# Exploring a minibinder's interface with a rhodanese domain

The target is a rhodanese domain-containing protein from Bacteroidota.

Target sequence: MNHNPSHHSNSPDITAAELHERLKAGEKLSIIDVREPIEFHTHNVGGENIPLGKLTQEPDELPFDEGEEIILICQAGLRSRTAQQILQQNGYTHTRNLKGGLLALRRLGG

Starting binder: MSREILEIILRQIGENIEEYLRYREALERNGNPSDAEREALAELREEIEFSMGVYVRMLAELRAEEAQ

In silico complex, binder last:
Amino acid sequence: MNHNPSHHSNSPDITAAELHERLKAGEKLSIIDVREPIEFHTHNVGGENIPLGKLTQEPDELPFDEGEEIILICQAGLRSRTAQQILQQNGYTHTRNLKGGLLALRRLGG
Amino acid sequence: MSREILEIILRQIGENIEEYLRYREALERNGNPSDAEREALAELREEIEFSMGVYVRMLAELRAEEAQ
């Protein structure tokens, strides 16, 4: 059955709708926000702030298990897709990119 | 290890430029984009430009290491 809501975590992308529902439900999520610190401190949805440039230097030293679902976030979804590819190359097998970034998530809250 | 990451970044820049251009073309075809669509297009461009900066910095660092 392709219509099984309990298996959203296997997709390489996470939609803003799924993330919104999980955050609203208070689920503990492993999130990496790859934006610059100034962007993160201005507005964020939690998680670890690991800017893309820093991630390129030490991509295998994250505070998460390699098989853990890791949600990657940036403003529009492109920086985080790059981070996703880097982490996948470095053994992080369950990475999911927020499609459309925080812009897409913001539109749901409005 | 650095060269592999550099190659990933460059490939993603290319794919992201293609996505940006497809989105821009779709908006132009439909005419009169909304403020939200204009913002999304601008943010996509800015993220590509940022990734180019990361690429250029890493390339410079790799070239400096090879010169040692």
């Amino acid at each position: 059955m392709n219509h099984n809501p309990s298996h959203h975590s296997n997709s390489p992308d996470i939609t803003a709708a799924e993330l919104h529902e999980r955050l609203k439900a208070g689920e503990k999520l492993s999130i990496i926000d790859v934006r610059e610190p100034i962007e993160f401190h201005t507005h964020n949805v939690g998680g670890e702030n690991i800017p893309l440039g820093k991630l390129t230097q030490e991509p295998d030293e994250l505070p998460f298990d390699e098989g853990e679902e890791i949600i990657l976030i940036c403003q529009a979804g492109l920086r985080s897709r790059t981070a996703q590819q880097i982490l996948q190359q470095n053994g992080y097998t369950h990475t999911r990119n927020l499609k459309g970034g925080l812009l897409a998530l913001r539109r749901l809250g409005g | 290890m650095s060269r592999e990451i550099l190659e990933i970044i460059l490939r993603q820049i290319g794919e992201n430029i293609e996505e940006y251009l497809r989105y821009r073309e779709a908006l132009e075809r439909n005419g009169n984009p909304s403020d939200a669509e204009r913002e999304a297009l601008a943010e996509l461009r800015e993220e590509i430009e940022f990734s180019m900066g990361v690429y250029v910095r890493m390339l410079a660092e790799l070239r400096a290491e090879e010169a040692q």

All structures and binding effects described here are computer predictions, not laboratory measurements.

## Helix 1 and the middle of helix 2

Binder Ile8, in helix 1, rests against the target's Gln85, Ile86 and Gln89. Does changing isoleucine 8 to alanine leave binding better or worse than in the starting design?

Result: Worse, by prediction. Ala8 only grazes the two glutamines, and binder Ile5 loses its target contacts, although binder Ile9 gains some. A methyl group is probably too small to fill this space.

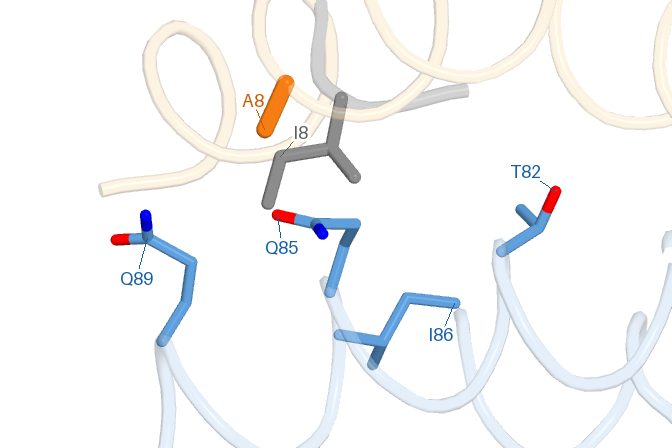
Isoleucine 8 to alanine near target Thr82, Gln85, Ile86 and Gln89, with the old side chain gray, the new one orange and target residues blue. These views use one predicted model apiece and draw its polar contacts as dashes; the text goes by what most predictions agree on, which may be fewer bonds.

Binder Glu47, in helix 2, hydrogen-bonds to the target backbone from Gln75 through Arg79 and forms a salt bridge with Arg79. What happens to binding with glutamate 47 to serine?

Result: Predicted binding gets far weaker. Ser47 touches only target Leu78. Where a loop enters a helix, as the target does here, backbone NH groups can cradle a carboxylate, and serine likely lacks both the reach and the charge to use them.

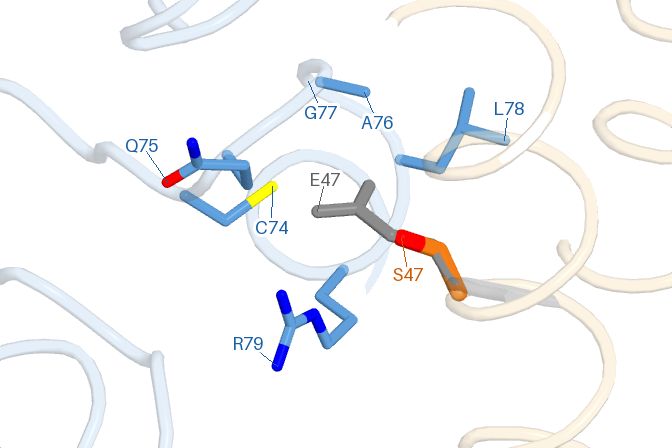
Glutamate 47 to serine beside target Cys74 through Arg79.

## Along helix 2

Early in helix 2, binder Ala36 makes a backbone hydrogen bond to target Arg107, and binder Glu39 forms a salt bridge with target Arg106. Would alanine 36 to serine plus glutamate 39 to glycine count as affinity maturation?

Result: No, predicted affinity erodes sharply. Neither new residue keeps a stable target contact. The lost charge pair and glycine's tendency to loosen helices may both matter, but the two substitutions cannot be judged separately.

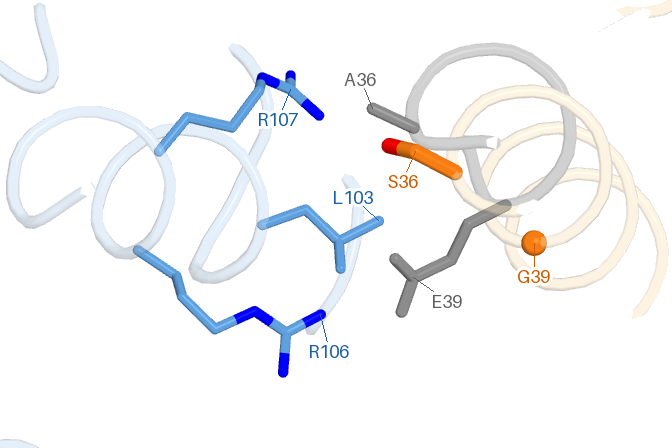
Alanine 36 to serine and glutamate 39 to glycine near target Leu103, Arg106 and Arg107.

Does changing only glutamate 39 to proline, again replacing the binder's partner for target Arg106, weaken or strengthen binding?

Result: It greatly weakens modelled binding. The salt bridge disappears, binder Glu43 leaves target Gln75, and binder Phe50 leaves target Glu36 and Leu52. These more distant losses suggest that proline distorts the helix as well as removing a charge.

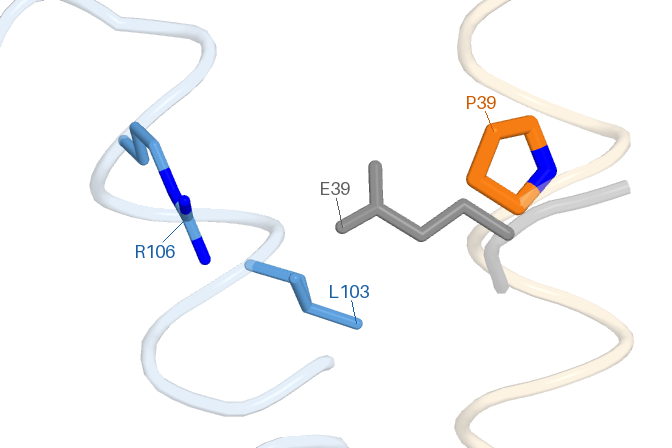
Glutamate 39 to proline near target Leu103 and Arg106.

Binder Glu39 pairs with target Arg106, while binder Glu47 holds the target's Gln75 to Arg79 backbone. Is glutamate 39 to alanine with glutamate 47 to methionine a gain or a loss?

Result: Seemingly a large loss in predicted binding. The binder cannot be placed reliably, so its new contacts are unknown. Removing the carboxylate at 47 could be enough, judging by the serine variant, though Ala39 may contribute.

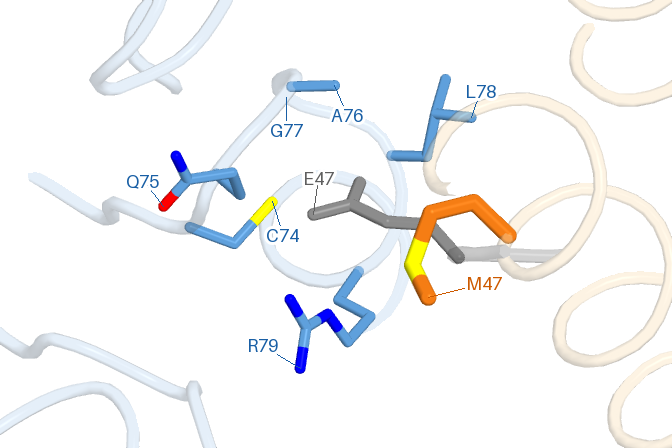
Glutamate 47 to methionine beside target Cys74 through Arg79.

Binder Leu44 lies against target Ala76 and Leu78. Suppose leucine 44 to methionine is present: does the design become a poorer binder?

Result: No, it is predicted to be a better one, and this variant becomes the running best. Met44 keeps the Leu78 contact, while binder Glu43 picks up target Ala76 and binder Gln12 meets target Arg81. Flexible methionine may let its neighbours settle, even though Glu43 also nears the like charge of the target's Glu39.

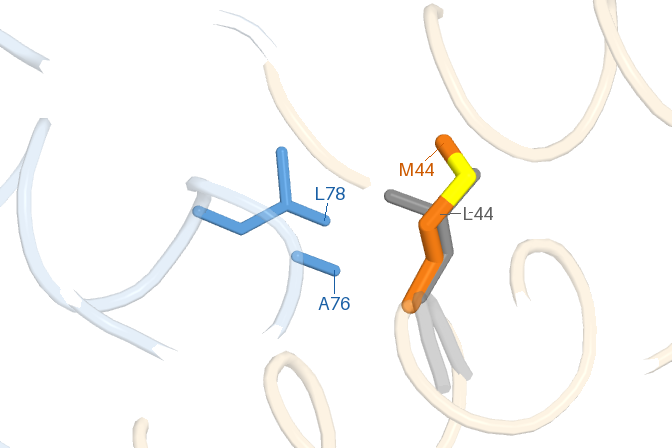
Leucine 44 to methionine beside target Ala76 and Leu78.

One turn beyond the backbone-binding Glu47, binder Phe50 contacts target Glu36, Leu52 and Arg79. Does glutamate 47 to lysine with phenylalanine 50 to tyrosine bind better or worse than the running best?

Result: Far worse in the prediction, with no dependable binding arrangement. Lysine brings a positive charge to a site lined by backbone NH groups and target Arg79, a likely mismatch. Tyrosine's own effect cannot be separated out.

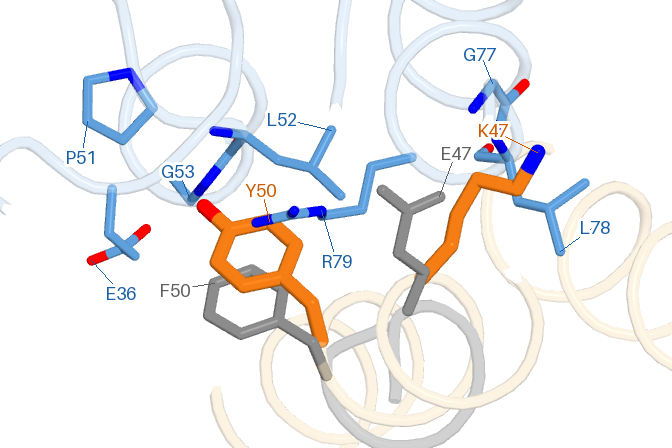
Glutamate 47 to lysine and phenylalanine 50 to tyrosine, laid onto the earlier design's pose, near target Glu36, Leu52, Leu78 and Arg79.

Binder Met1 has no lasting target contact, whereas Phe50 meets target Glu36, Leu52 and Arg79. What happens if we go with methionine 1 to serine and phenylalanine 50 to methionine?

Result: Computed binding improves, and both substitutions join the running best. Ser1 stays off the target, and Met50 retains only Arg79. A flexible chain may fit beside that arginine more easily than a ring, but the contacts do not explain the gain or show which substitution supplies it.

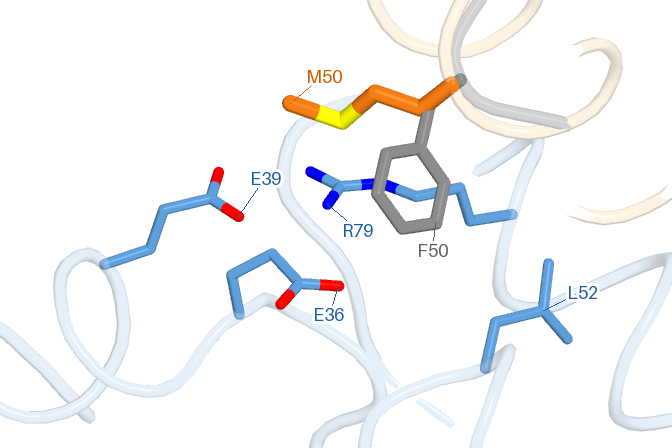
Phenylalanine 50 to methionine near target Glu36, Glu39, Leu52 and Arg79.

## The flanks of the interface

In the running best, binder Ala36 has no persistent contact with the target. Would alanine 36 to aspartate mature affinity?

Result: No, predicted affinity stays flat, and alanine remains. Asp36 leans against target Arg107, but a contact at this presumably exposed edge may be worth little.

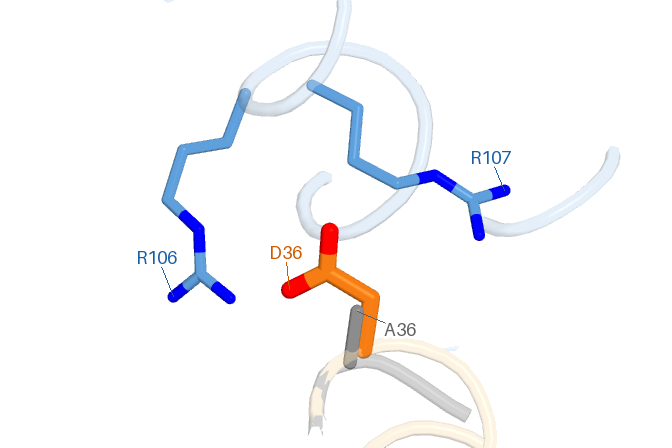
Alanine 36 to aspartate near target Arg106 and Arg107.

Binder Glu43 touches target Gln75 and Leu103, close to the target's negatively charged Glu39, and binder Met58 touches target Thr56. Does glutamate 43 to isoleucine with methionine 58 to threonine weaken or strengthen binding?

Result: Neither; modelled binding is steady, and the pair is not kept. Ile43 preserves the packing without the charge, and Thr58 hydrogen-bonds to Thr56. Contacts also form with target Leu52 and Gln57, while binder Glu39 slips off target Leu103, so small gains and losses may cancel.

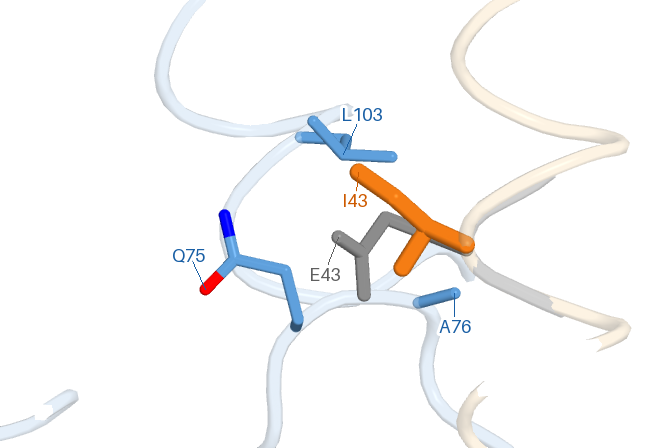
Glutamate 43 to isoleucine near target Gln75, Ala76 and Leu103.

Binder Asn16, in helix 1, sits against target Leu78 and hydrogen-bonds to its backbone, while binder Glu43 meets target Gln75 and Leu103. Is asparagine 16 to isoleucine with glutamate 43 to histidine a gain or a loss?

Result: Seemingly a loss, as computed. Both new residues keep the packing, but Ile16 cannot make the side-chain hydrogen bond, and binder Glu39 again leaves target Leu103. Losing a polar group at 16 is one plausible cause, though histidine could also be responsible.

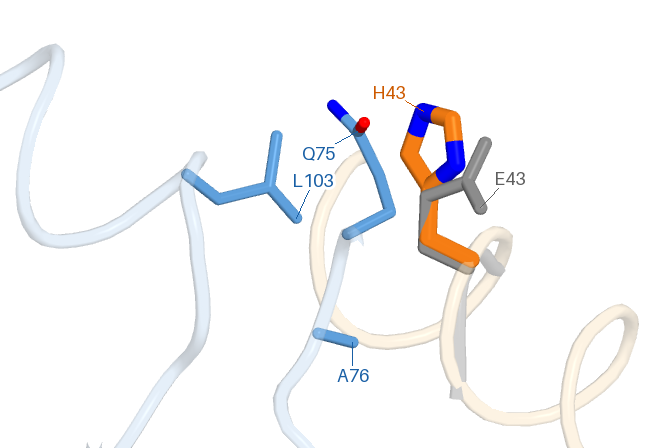
Glutamate 43 to histidine near target Gln75, Ala76 and Leu103.

Binder Ser51, in helix 2, only brushes target Leu52 and Arg79. Suppose we change serine 51 to methionine: is the binder poorer?

Result: No, it is predicted to be about as good as before, and serine stays. Met51 reaches target Arg79 and Thr82, but the cost of ordering a long side chain may offset that packing.

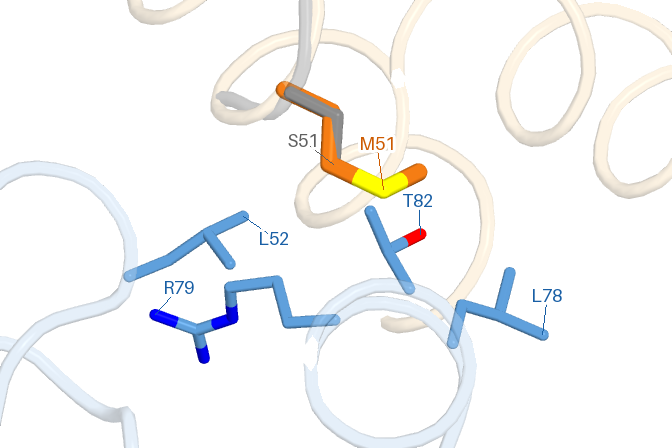
Serine 51 to methionine near target Leu52, Leu78, Arg79 and Thr82.

Binder Ala40 just reaches target Leu103, and Ser51 skims target Leu52 and Arg79. Does alanine 40 to methionine with serine 51 to threonine leave binding better or worse than in the running best?

Result: Better, by prediction, and both are carried forward. Met40 lies across target Ala76, Gly100 and Leu103, and Thr51 settles against target Leu52, although binder Asn16 loses its hydrogen bond to the target backbone. Added nonpolar contact probably helps, but neither substitution is tested alone.

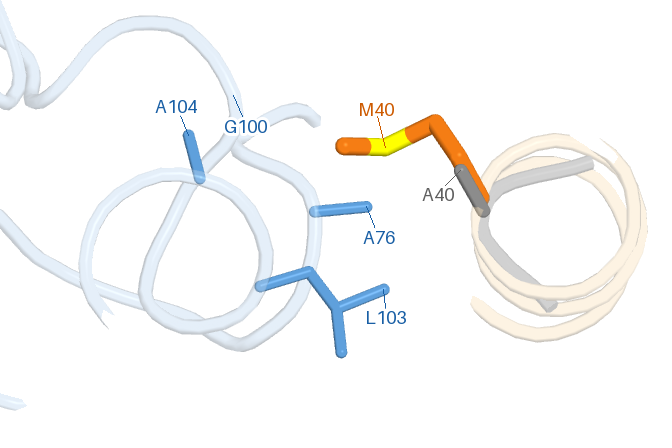
Alanine 40 to methionine near target Ala76, Gly100, Leu103 and Ala104.

Binder Ile5 contacts target Thr56 and Ile86, and Met40 now covers target Ala76, Gly100 and Leu103. What happens with isoleucine 5 to leucine and methionine 40 to lysine?

Result: Very little; predicted binding is roughly unchanged, and the running best stands. Leu5 keeps the same partners, Lys40 merely grazes target Leu103 and Arg107, and binder Ile8 loses target Ile86. Unless leucine compensates, this suggests that Met40's packing is dispensable.

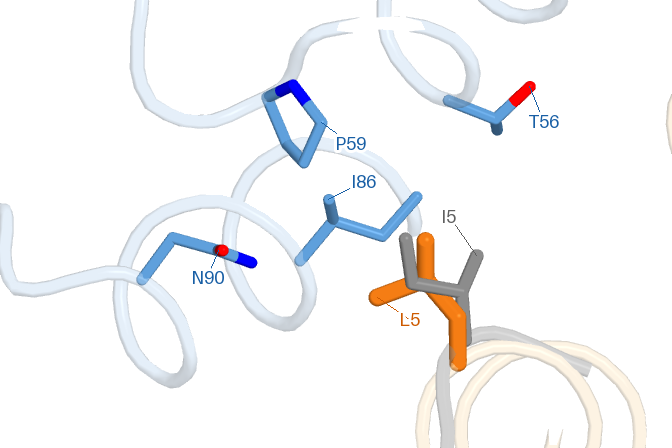
Isoleucine 5 to leucine near target Thr56, Pro59, Ile86 and Asn90.

## Around the target's arginines

Binder Ala36 now makes glancing contact with target Arg107. Would alanine 36 to aspartate be affinity-maturing in this setting?

Result: No, computed affinity is level again, and the substitution is not kept. Asp36 forms salt bridges with target Arg106 and Arg107, plus a backbone hydrogen bond to Arg107. Competition from water may leave these bonds with little net value.

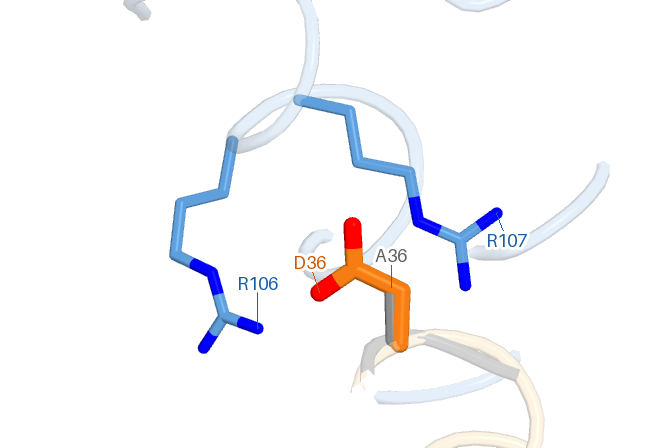
Alanine 36 to aspartate beside target Arg106 and Arg107.

Does alanine 36 to glycine, which strips the methyl group from the binder residue skimming target Arg107, weaken or strengthen binding?

Result: Neither; expected binding holds steady, so alanine stays. Gly36 still brushes Arg107, consistent with this side chain contributing little.

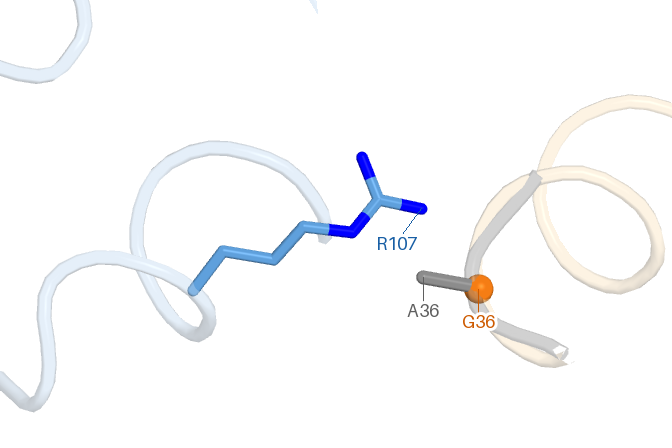
Alanine 36 to glycine beside target Arg107.

Binder Glu19 forms a salt bridge with target Arg81. Binder Glu43 now forms one with target Arg79, while touching target Gln75, Ala76 and Leu103. Is glutamate 19 to glutamine with glutamate 43 to glutamine a gain or a loss?

Result: Seemingly a wash in the prediction, and neither is kept. Both bridges vanish, Gln19 only grazes target Leu78, and Gln43 keeps its packing. Binder Glu47 also loses some contacts, including its hydrogen bond to target Gly77. Relief of repulsion from the target's Glu39 may balance these losses.

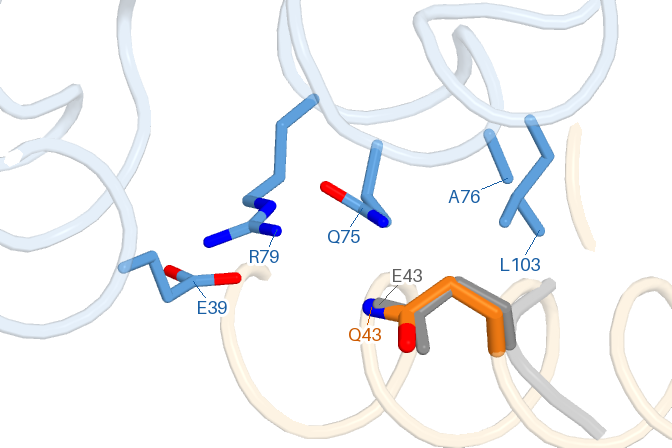
Glutamate 43 to glutamine near target Glu39, Gln75, Ala76, Arg79 and Leu103.

## The whole interface

The overall best design combines methionine 1 to serine, alanine 40 to methionine, leucine 44 to methionine, phenylalanine 50 to methionine and serine 51 to threonine. It is predicted to bind far better than the starting design, with a confidently modelled interface.

Final binder: SSREILEIILRQIGENIEEYLRYREALERNGNPSDAEREMLAEMREEIEMTMGVYVRMLAELRAEEAQ

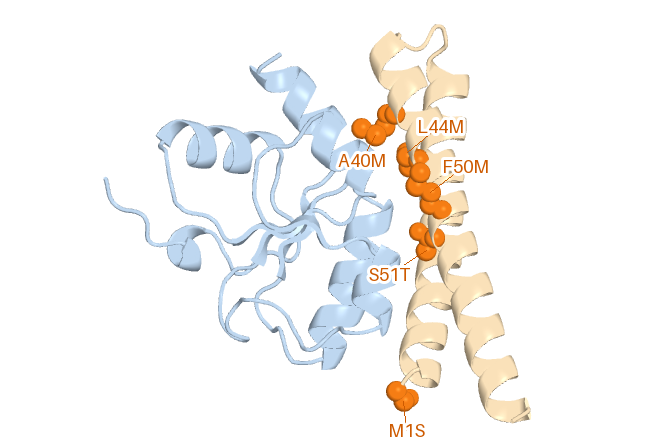
The final complex, with the target pale blue, the binder pale orange and side chains that differ from the start as orange spheres.

What does this target want from a binder? Above all, the predictions favor glutamate at binder position 47, where it can engage the target backbone from Gln75 through Arg79 and pair with Arg79. They also favor a bulky nonpolar residue at binder position 8, and keeping binder Glu39 opposite target Arg106. The value of that salt bridge alone is uncertain, because every replacement involves either proline or a second substitution.

Around these anchors, the predictions favor methionine at binder position 44, against target Leu78. The binder's Met50, Met40 and Thr51 supply further packing, but each arrives as part of a pair, and Met40 appears replaceable. Binder position 36 tolerates aspartate or glycine, and position 43 tolerates isoleucine or glutamine in the combinations tried.

The predictions argue against a short, neutral or positive residue at binder position 47, helix-breaking residues at 39, alanine at 8, and Ile16 combined with His43. Extra salt bridges from position 36, at the rim, bring no predicted gain.